# Nanobody replacements against a Sinomonas atrocyanea lipoprotein

Target lipoprotein, possibly a single domain: MLVPALLTAAALGLSGCSAQLSTKDSCAQYQSIEKNVSTLGGTPSSSQVSGVASQMGTLAQKASDDVKKDIAAIAEGLEGYANGDQSALSTSKVSGAVSHLHTVCSAG

Starting nanobody, numbered sequentially along the chain: QVQLVESGGGLVQAGGSLRLSCAASGSISNILLEGWYRQAPGKERELVAAINSDGKTNYADSVKGRFTISRDNAKNTVYLQMNSLKPEDTAVYYCNFLTLSGSSIEGLIVDYWGKGTPVTVSS

The predicted pose of the binder on its target:
């Protein structure tokens, strides 16, 4: 039985103040969200997509300036799609954000 | 590697019907949007029809009432039923799958395109 716990939050420690993540840590959390996406199944529901959008939005609030705008753009696109805007993920804003974020986070 | 394969195109007289199919070869998951686009000679590629993961459809105004998009989730296949065809519908038709990939190699959001299937509607 998998516990959908805040174990990763506990492993990272809980802070009483919001500190901005480094680019390295921002990428690690983004890549963790990417990995979890592989568990959604064949045709994710709009509710499941909205959940990914929420995770991305939370990360964007604390991500480094190098990647913050990219993560926010992805979150907005996912939310738009989940709310019924079929074009929300097909914009140059979202595709550019995905590409730039992939480049930055692969340059380790 | 995922490849999209269209079939069902060809030559048809005006007023006729065609049914296009597009199937993914290989493993594909997390499909958000499946669509059909077309490109006539000398024109830009344009959306014809799309269907999202919740089953909602979207059509270009020029095809509403004549074309119907549908899908078979079990086969990862999308269809375009084209009725009352006009010479203006002559184009190469491309299918597109937009996915929430989760691949660290390709990135989070990936779209796949077929090679296209030509449709010619003669007067």
């Amino acid at each position: 039985m998998l516990v959908p716990a805040l174990l990763t939050a506990a492993a990272l420690g809980l802070s009483g103040c919001s500190a901005q993540l480094s680019t390295k840590d921002s990428c690690a959390q983004y890549q963790s969200i990417e990995k979890n996406v592989s568990t959604l199944g064949g045709t994710p529901s709009s509710s499941q997509v909205s959940g990914v959008a929420s995770q991305m939005g939370t990360l964007a609030q604390k991500a480094s300036d190098d990647v913050k705008k990219d993560i926010a753009a992805i979150a907005e696109g996912l939310e738009g799609y989940a709310n019924g805007d079929q074009s929300a993920l097909s914009t140059s804003k979202v595709s550019g954000a995905v590409s730039h974020l992939h480049t930055v986070c692969s340059a380790g | 590697q995922v490849q999209l394969v269209e079939s069902g195109g060809g030559l048809v007289q005006a007023g006729g019907s065609l049914r296009l199919s597009c199937a993914a070869s290989g493993s594909i998951s997390n499909i958000l949007l499946e669509g059909w686009y077309r490109q006539a000679p000398g024109k830009e590629r344009e959306l014809v029809a799309a269907i999202n993961s919740d089953g909602k459809t979207n059509y270009a105004d020029s095809v509403k009432g004549r074309f119907t998009i549908s899908r078979d989730n079990a086969k990862n296949t999308v269809y375009l039923q084209m009725n009352s065809l006009k010479p203006e519908d002559t184009a190469v038709y491309y299918c597109n799958f937009l996915t929430l990939s989760g691949s660290s190699i390709e990135g989070l959001i990936v779209d796949y395109w077929g090679k296209g299937t030509p449709v010619t509607v003669s007067s």

All structures, and all verdicts on whether a replacement strengthened, weakened or maintained binding, came from computation rather than measurement.

## Step 1: Ser103→Tyr

Binder Ser103, in CDR3, only grazed target Glu34. Tyrosine here was strongly disfavored by the calculation. No reliable complex emerged, perhaps because the loop had no room for a ring.

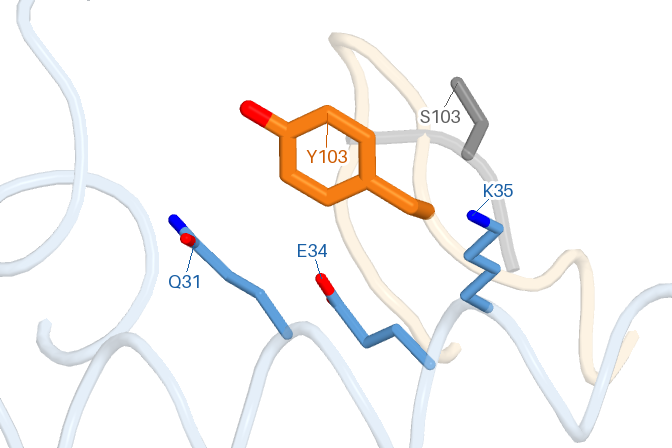
Ser103→Tyr near target Gln31, Glu34 and Lys35, with the old side chain gray, the new one orange and target residues blue. The close-ups each come from a single predicted structure, whose polar contacts are dashed; the description keeps to bonds found in a majority of the models.

## Step 2: Ile31→Thr and Asn58→Leu

Binder Ile31, in CDR1, formed a backbone-to-backbone hydrogen bond with target Gly42, while Asn58 in CDR2 brushed target Gln86. The pair badly underperformed in silico. The binding mode became uncertain, and this step alone could not assign blame.

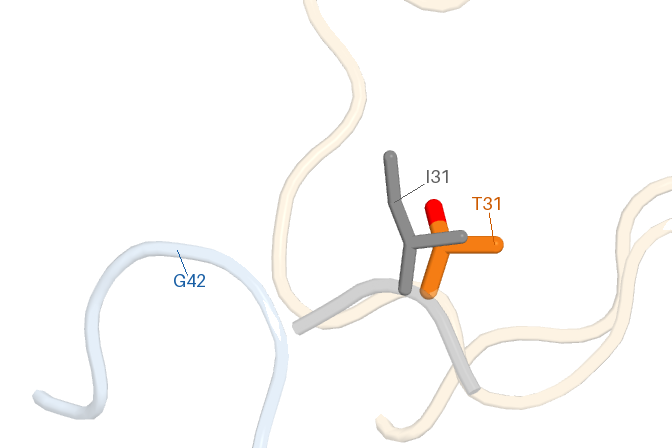
Ile31→Thr with target Gly42.

## Step 3: Ile31→Trp

This replacement put a large aromatic group on the CDR1 residue whose backbone bonded to target Gly42. The calculation heavily disfavored it and found no convincing pose. Tryptophan could make the same bond in principle, so isoleucine may have helped shape the loop.

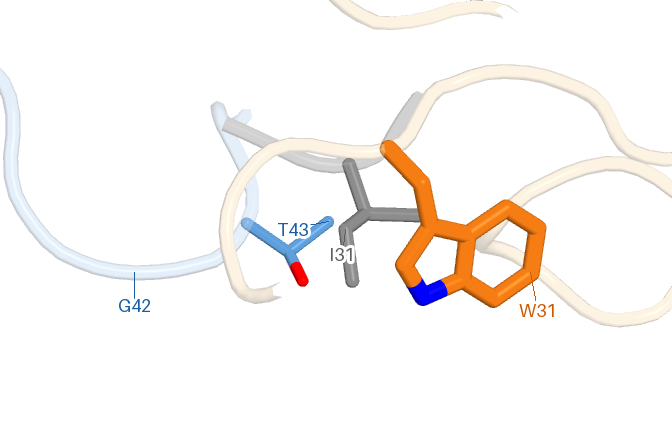
Ile31→Trp with target Gly42 and Thr43.

## Step 4: Asp54→Gln

Binder Asp54, in CDR2, hydrogen-bonded to the backbone and side chain of target Ser46. Glutamine performed about equally in silico and was not kept. It only skimmed target Ser45 and Ser46, but binder Leu108 gained contacts with target Tyr30 and Glu34, possibly offsetting the lost bonds.

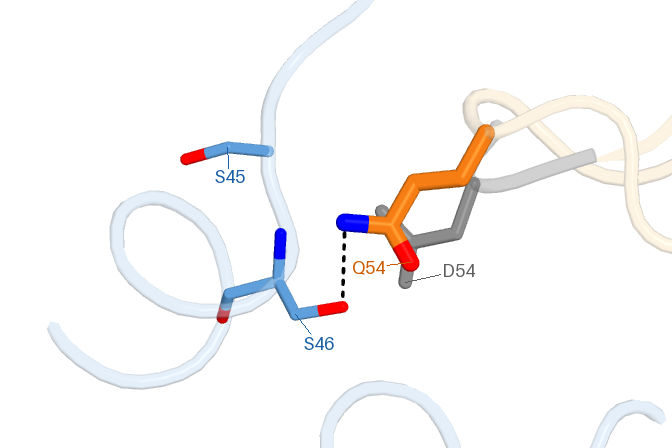
Asp54→Gln with target Ser45 and Ser46.

## Step 5: Leu98→Phe and Ile109→Glu

In CDR3, Leu98 rested against target Leu89, and Ile109 against target Val98. Together the replacements were sharply disfavored, leaving no dependable model of the complex. Either added bulk or a charge against a hydrophobic surface could have been responsible.

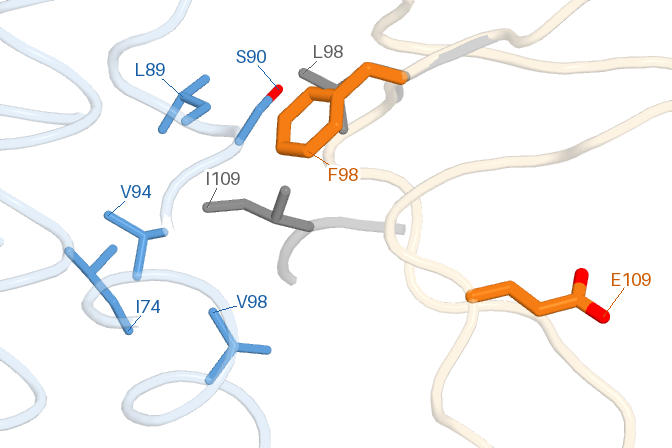
Leu98→Phe and Ile109→Glu overlaid on the earlier pose, with target Ile74, Leu89, Ser90, Val94 and Val98.

## Step 6: Leu32→Tyr

Binder Leu32, in CDR1, nestled against target Pro44 and Tyr81, and its backbone hydrogen-bonded to Tyr81. Tyrosine underperformed by a wide margin in silico. The variant could not be placed with confidence, suggesting that this site suited a compact hydrophobic side chain.

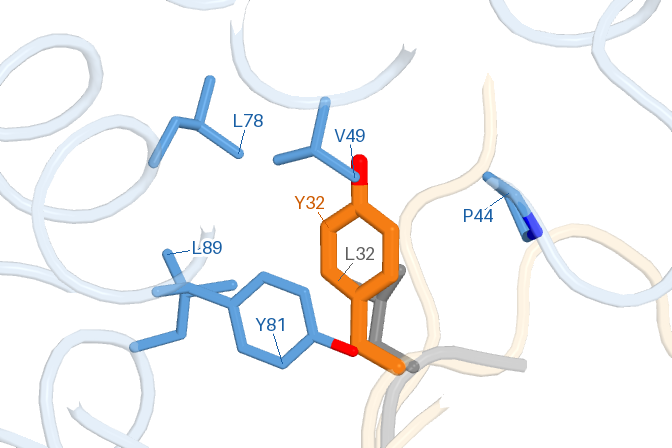
Leu32→Tyr overlaid on the earlier pose, with target Pro44, Val49, Leu78, Tyr81 and Leu89.

## Step 7: Gly102→Leu

Binder Gly102, in CDR3, lay in slight contact with target Glu34 and Val37. The calculation strongly disfavored leucine and gave no trustworthy pose. The loop may have needed glycine's small size or backbone freedom beside the target helix.

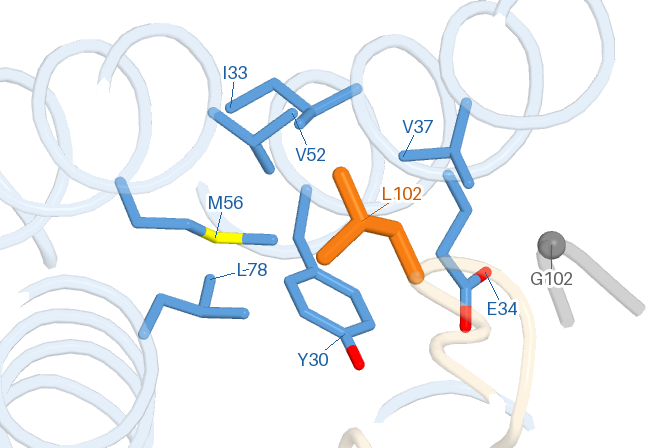
Gly102→Leu overlaid on the earlier pose, with target residues including Tyr30, Glu34, Val37 and Met56.

## Step 8: Ile31→His

Histidine brought a polar ring to binder position 31, the backbone partner of target Gly42. It fell far short in silico, with no settled binding mode. As with tryptophan, a disturbed CDR1 shape was plausible, though the contacts did not establish it.

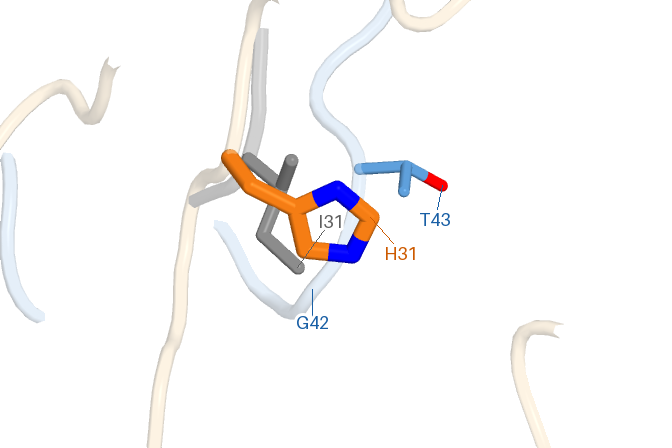
Ile31→His with target Gly42 and Thr43.

## Step 9: Ser104→Tyr

Binder Ser104, in CDR3, hydrogen-bonded through its backbone to target His102. The calculation was essentially indifferent to tyrosine, and serine stayed. The ring leaned on target Gln31 while the His102 bond disappeared, apparently an even trade.

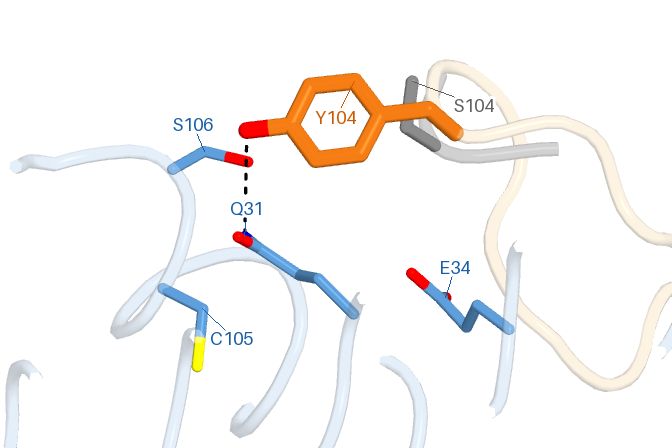
Ser104→Tyr with target Gln31, Glu34, Cys105 and Ser106.

## Step 10: Ile31→Thr

Threonine was now tried alone at the binder position bonded to target Gly42. It was strongly disfavored and yielded no reliable pose, enough to account for step 2. Threonine retains isoleucine's branching but is smaller and polar, so the loop probably depended on both aliphatic character and shape.

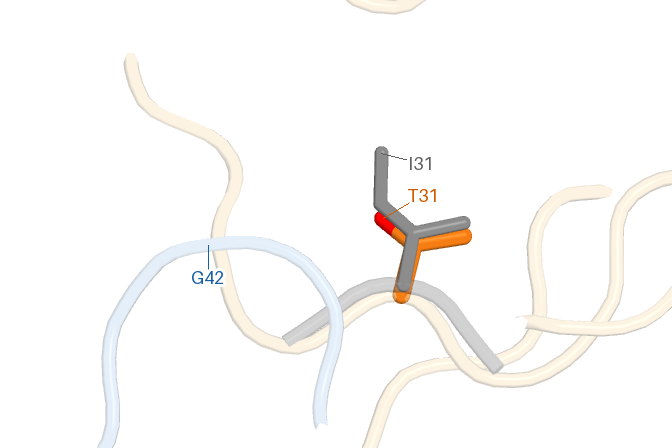
Ile31→Thr with target Gly42.

## Step 11: Gly107→Ala

Binder Gly107, in CDR3, lightly touched target Glu34, Val98 and His102. Adding just a methyl group made the design underperform severely in silico. No credible complex remained, pointing to a tight fit or a backbone conformation that needed glycine.

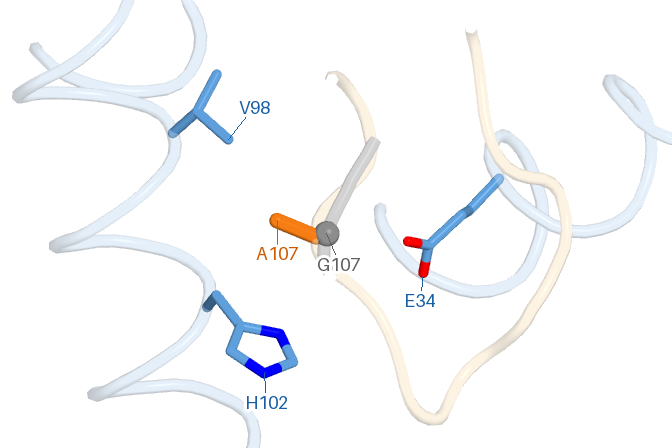
Gly107→Ala with target Glu34, Val98 and His102.

## Step 12: Leu98→Ile and Glu106→Asp

In CDR3, Leu98 lay against target Leu89, and Glu106 grazed target His102. This conservative pair outperformed the starting design in silico and became the best design so far. Both positions kept their contacts, while binder Leu108 gained packing against target Tyr30 and Met56 and a backbone hydrogen bond to Tyr30. CDR3 may have seated more snugly, but neither replacement could be credited alone.

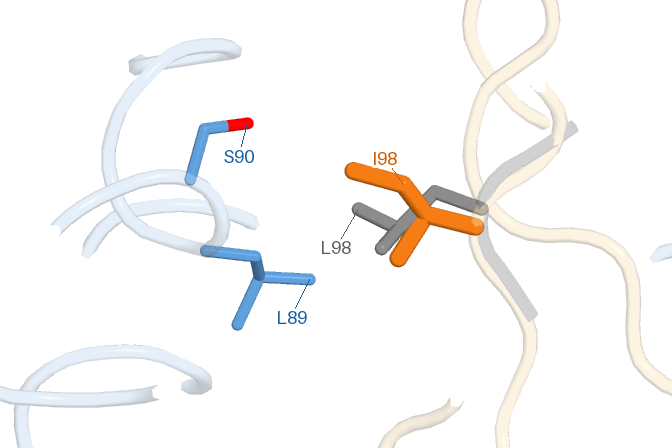
Leu98→Ile with target Leu89 and Ser90.

## Step 13: Asn52→Asp

Binder Asn52, in CDR2, sat against target Tyr81 and Gln86. The calculation favored aspartate over the best design so far, and it was carried forward. It preserved both contacts and added a hydrogen bond to Gln86, probably because a similarly sized carboxylate made a good acceptor.

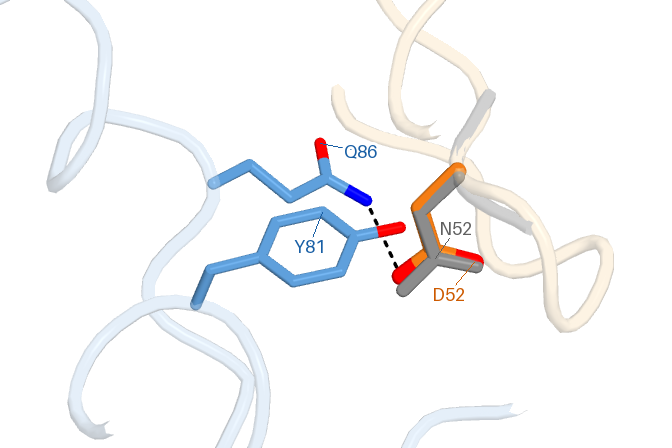
Asn52→Asp with target Tyr81 and Gln86.

## Step 14: Leu32→Ser and Ser104→Ile

Binder Leu32 engaged target Pro44 and Tyr81, and the backbone of binder Ser104 bonded to target His102. The combination was heavily disfavored, and its pose was unresolved. Since position 104 had tolerated tyrosine, losing leucine's hydrophobic packing was the likelier cause, though it was not isolated.

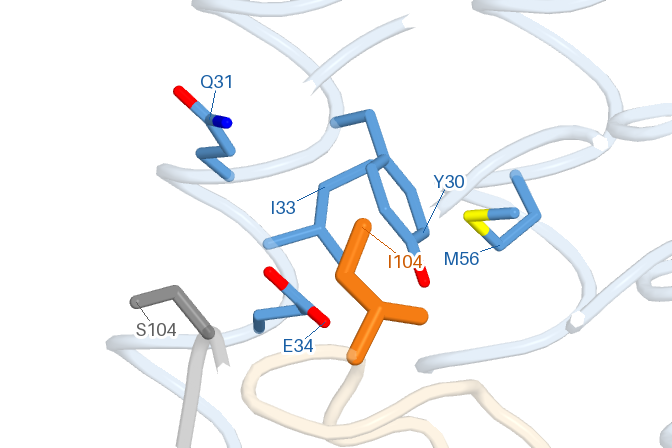
Ser104→Ile overlaid on the earlier pose, with target residues including Tyr30, Gln31 and Glu34.

## Step 15: Asn58→Met and Ser103→Lys

Binder Asn58 and Ser103 had only marginal contact with target Gln86 and Glu34, respectively. The pair underperformed the best design so far in silico. Methionine packed against Gln86, but lysine still only grazed Glu34 and formed no salt bridge. These contacts did not explain the decline.

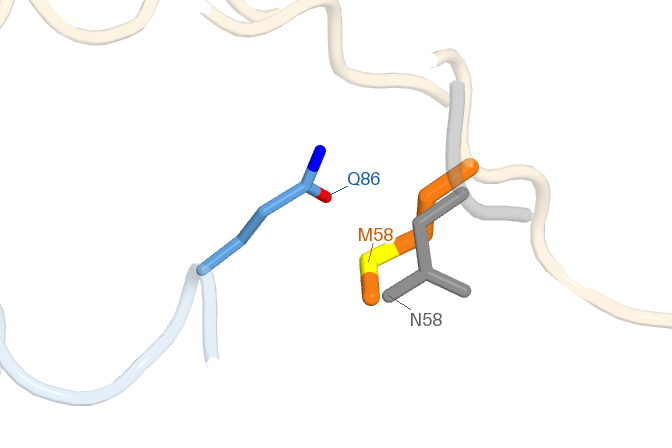
Asn58→Met with target Gln86.

## Step 16: Glu34→Met

The binder's own Glu34, in CDR1, had no lasting contact with the target. Methionine was favored by the calculation and joined the best design so far. It made no steady contact either, but binder Leu33 now reached target Tyr81, and framework Asn73 took over from binder Ser53 against target Thr43. The benefit was probably indirect, with an uncharged side chain supporting the loop better.

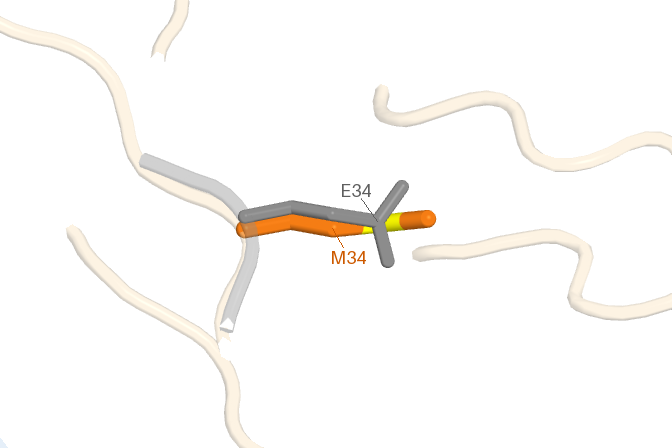
Binder Glu34→Met, with no target residue close enough to draw.

## Step 17: Ile51→Arg

Binder Ile51, in CDR2, brushed target Gln86. In silico, arginine underperformed the best design so far. It had no stable target contact, and the newly gained contacts of binder Leu33 and Asn73 vanished. A long, charged side chain may have upset the packing beneath the loops.

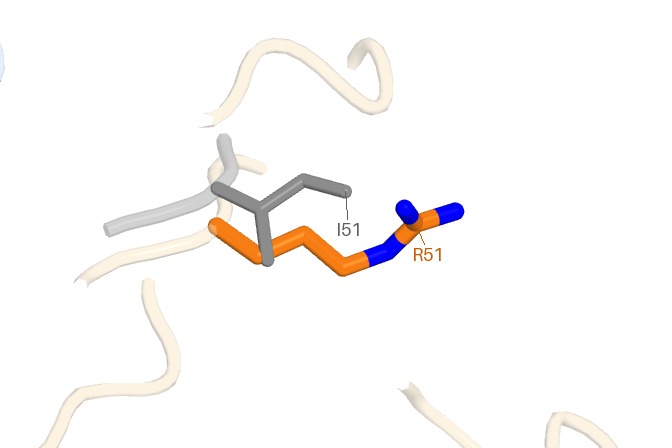
Ile51→Arg, with no target residue close enough to draw.

## Step 18: Leu32→Phe

Binder Leu32 by now lay against target Pro44, Val49 and Tyr81. The calculation strongly disfavored phenylalanine. The ring kept that packing and reached target Leu89, while binder Tyr37 met target Ser87 and Ser90. However, the backbone bond to Tyr81 was lost, as were binder Asn30's contacts with target Val37, Gly42 and Pro44. The larger side chain probably pushed CDR1 out of place.

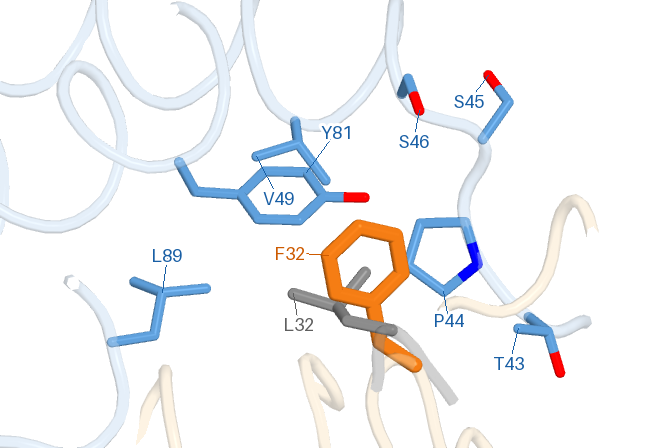
Leu32→Phe with target residues including Pro44, Val49, Tyr81 and Leu89.

## Final design and the target's preferences

The best design overall came from step 16 and carried Glu34→Met, Asn52→Asp, Leu98→Ile and Glu106→Asp. It far outperformed the starting design in silico, with a confidently predicted interface.

Final sequence: QVQLVESGGGLVQAGGSLRLSCAASGSISNILLMGWYRQAPGKERELVAAIDSDGKTNYADSVKGRFTISRDNAKNTVYLQMNSLKPEDTAVYYCNFITLSGSSIDGLIVDYWGKGTPVTVSS

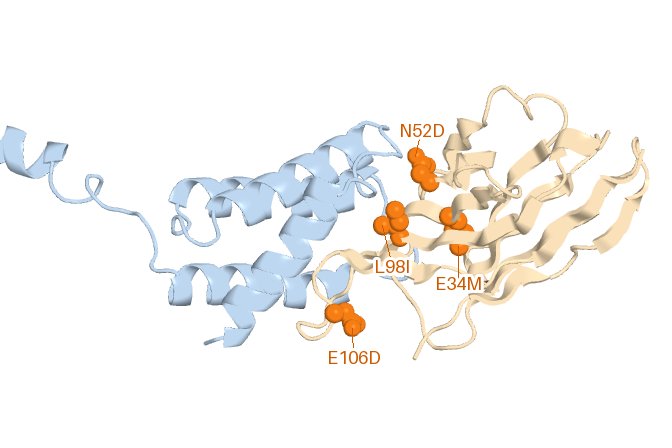
The final complex, with the target pale blue, the binder pale orange and side chains that differ from the start as orange spheres.

The predictions favored a closely fitted CDR1. Binder Asn30 and Ile31 hydrogen-bonded to the target backbone around Val37 and Gly42, and Leu32 packed against target Pro44, Val49 and Tyr81. Positions 31 and 32 did best with their original aliphatic side chains, and methionine was preferred to glutamate at binder position 34.

In CDR2, the models favored small polar residues: Asp52 for target Gln86, and Ser53 for target Pro44 and Tyr81. Binder Asp54 bonded to target Ser46, although glutamine was tolerated there.

CDR3 supplied aliphatic packing, with Ile98 on target Leu89, Leu100 on Val37, Leu108 on Tyr30, Val37 and Met56, and Ile109 on Leu78 and Val98. The backbones of binder Ser104 and Ile105 bonded to target His102.

The predictions argued against rings at binder positions 31, 32 and 103, threonine at 31, arginine at 51, and replacing Gly102 or Gly107. They favored modest changes that preserved the fit of the loops over extra bulk.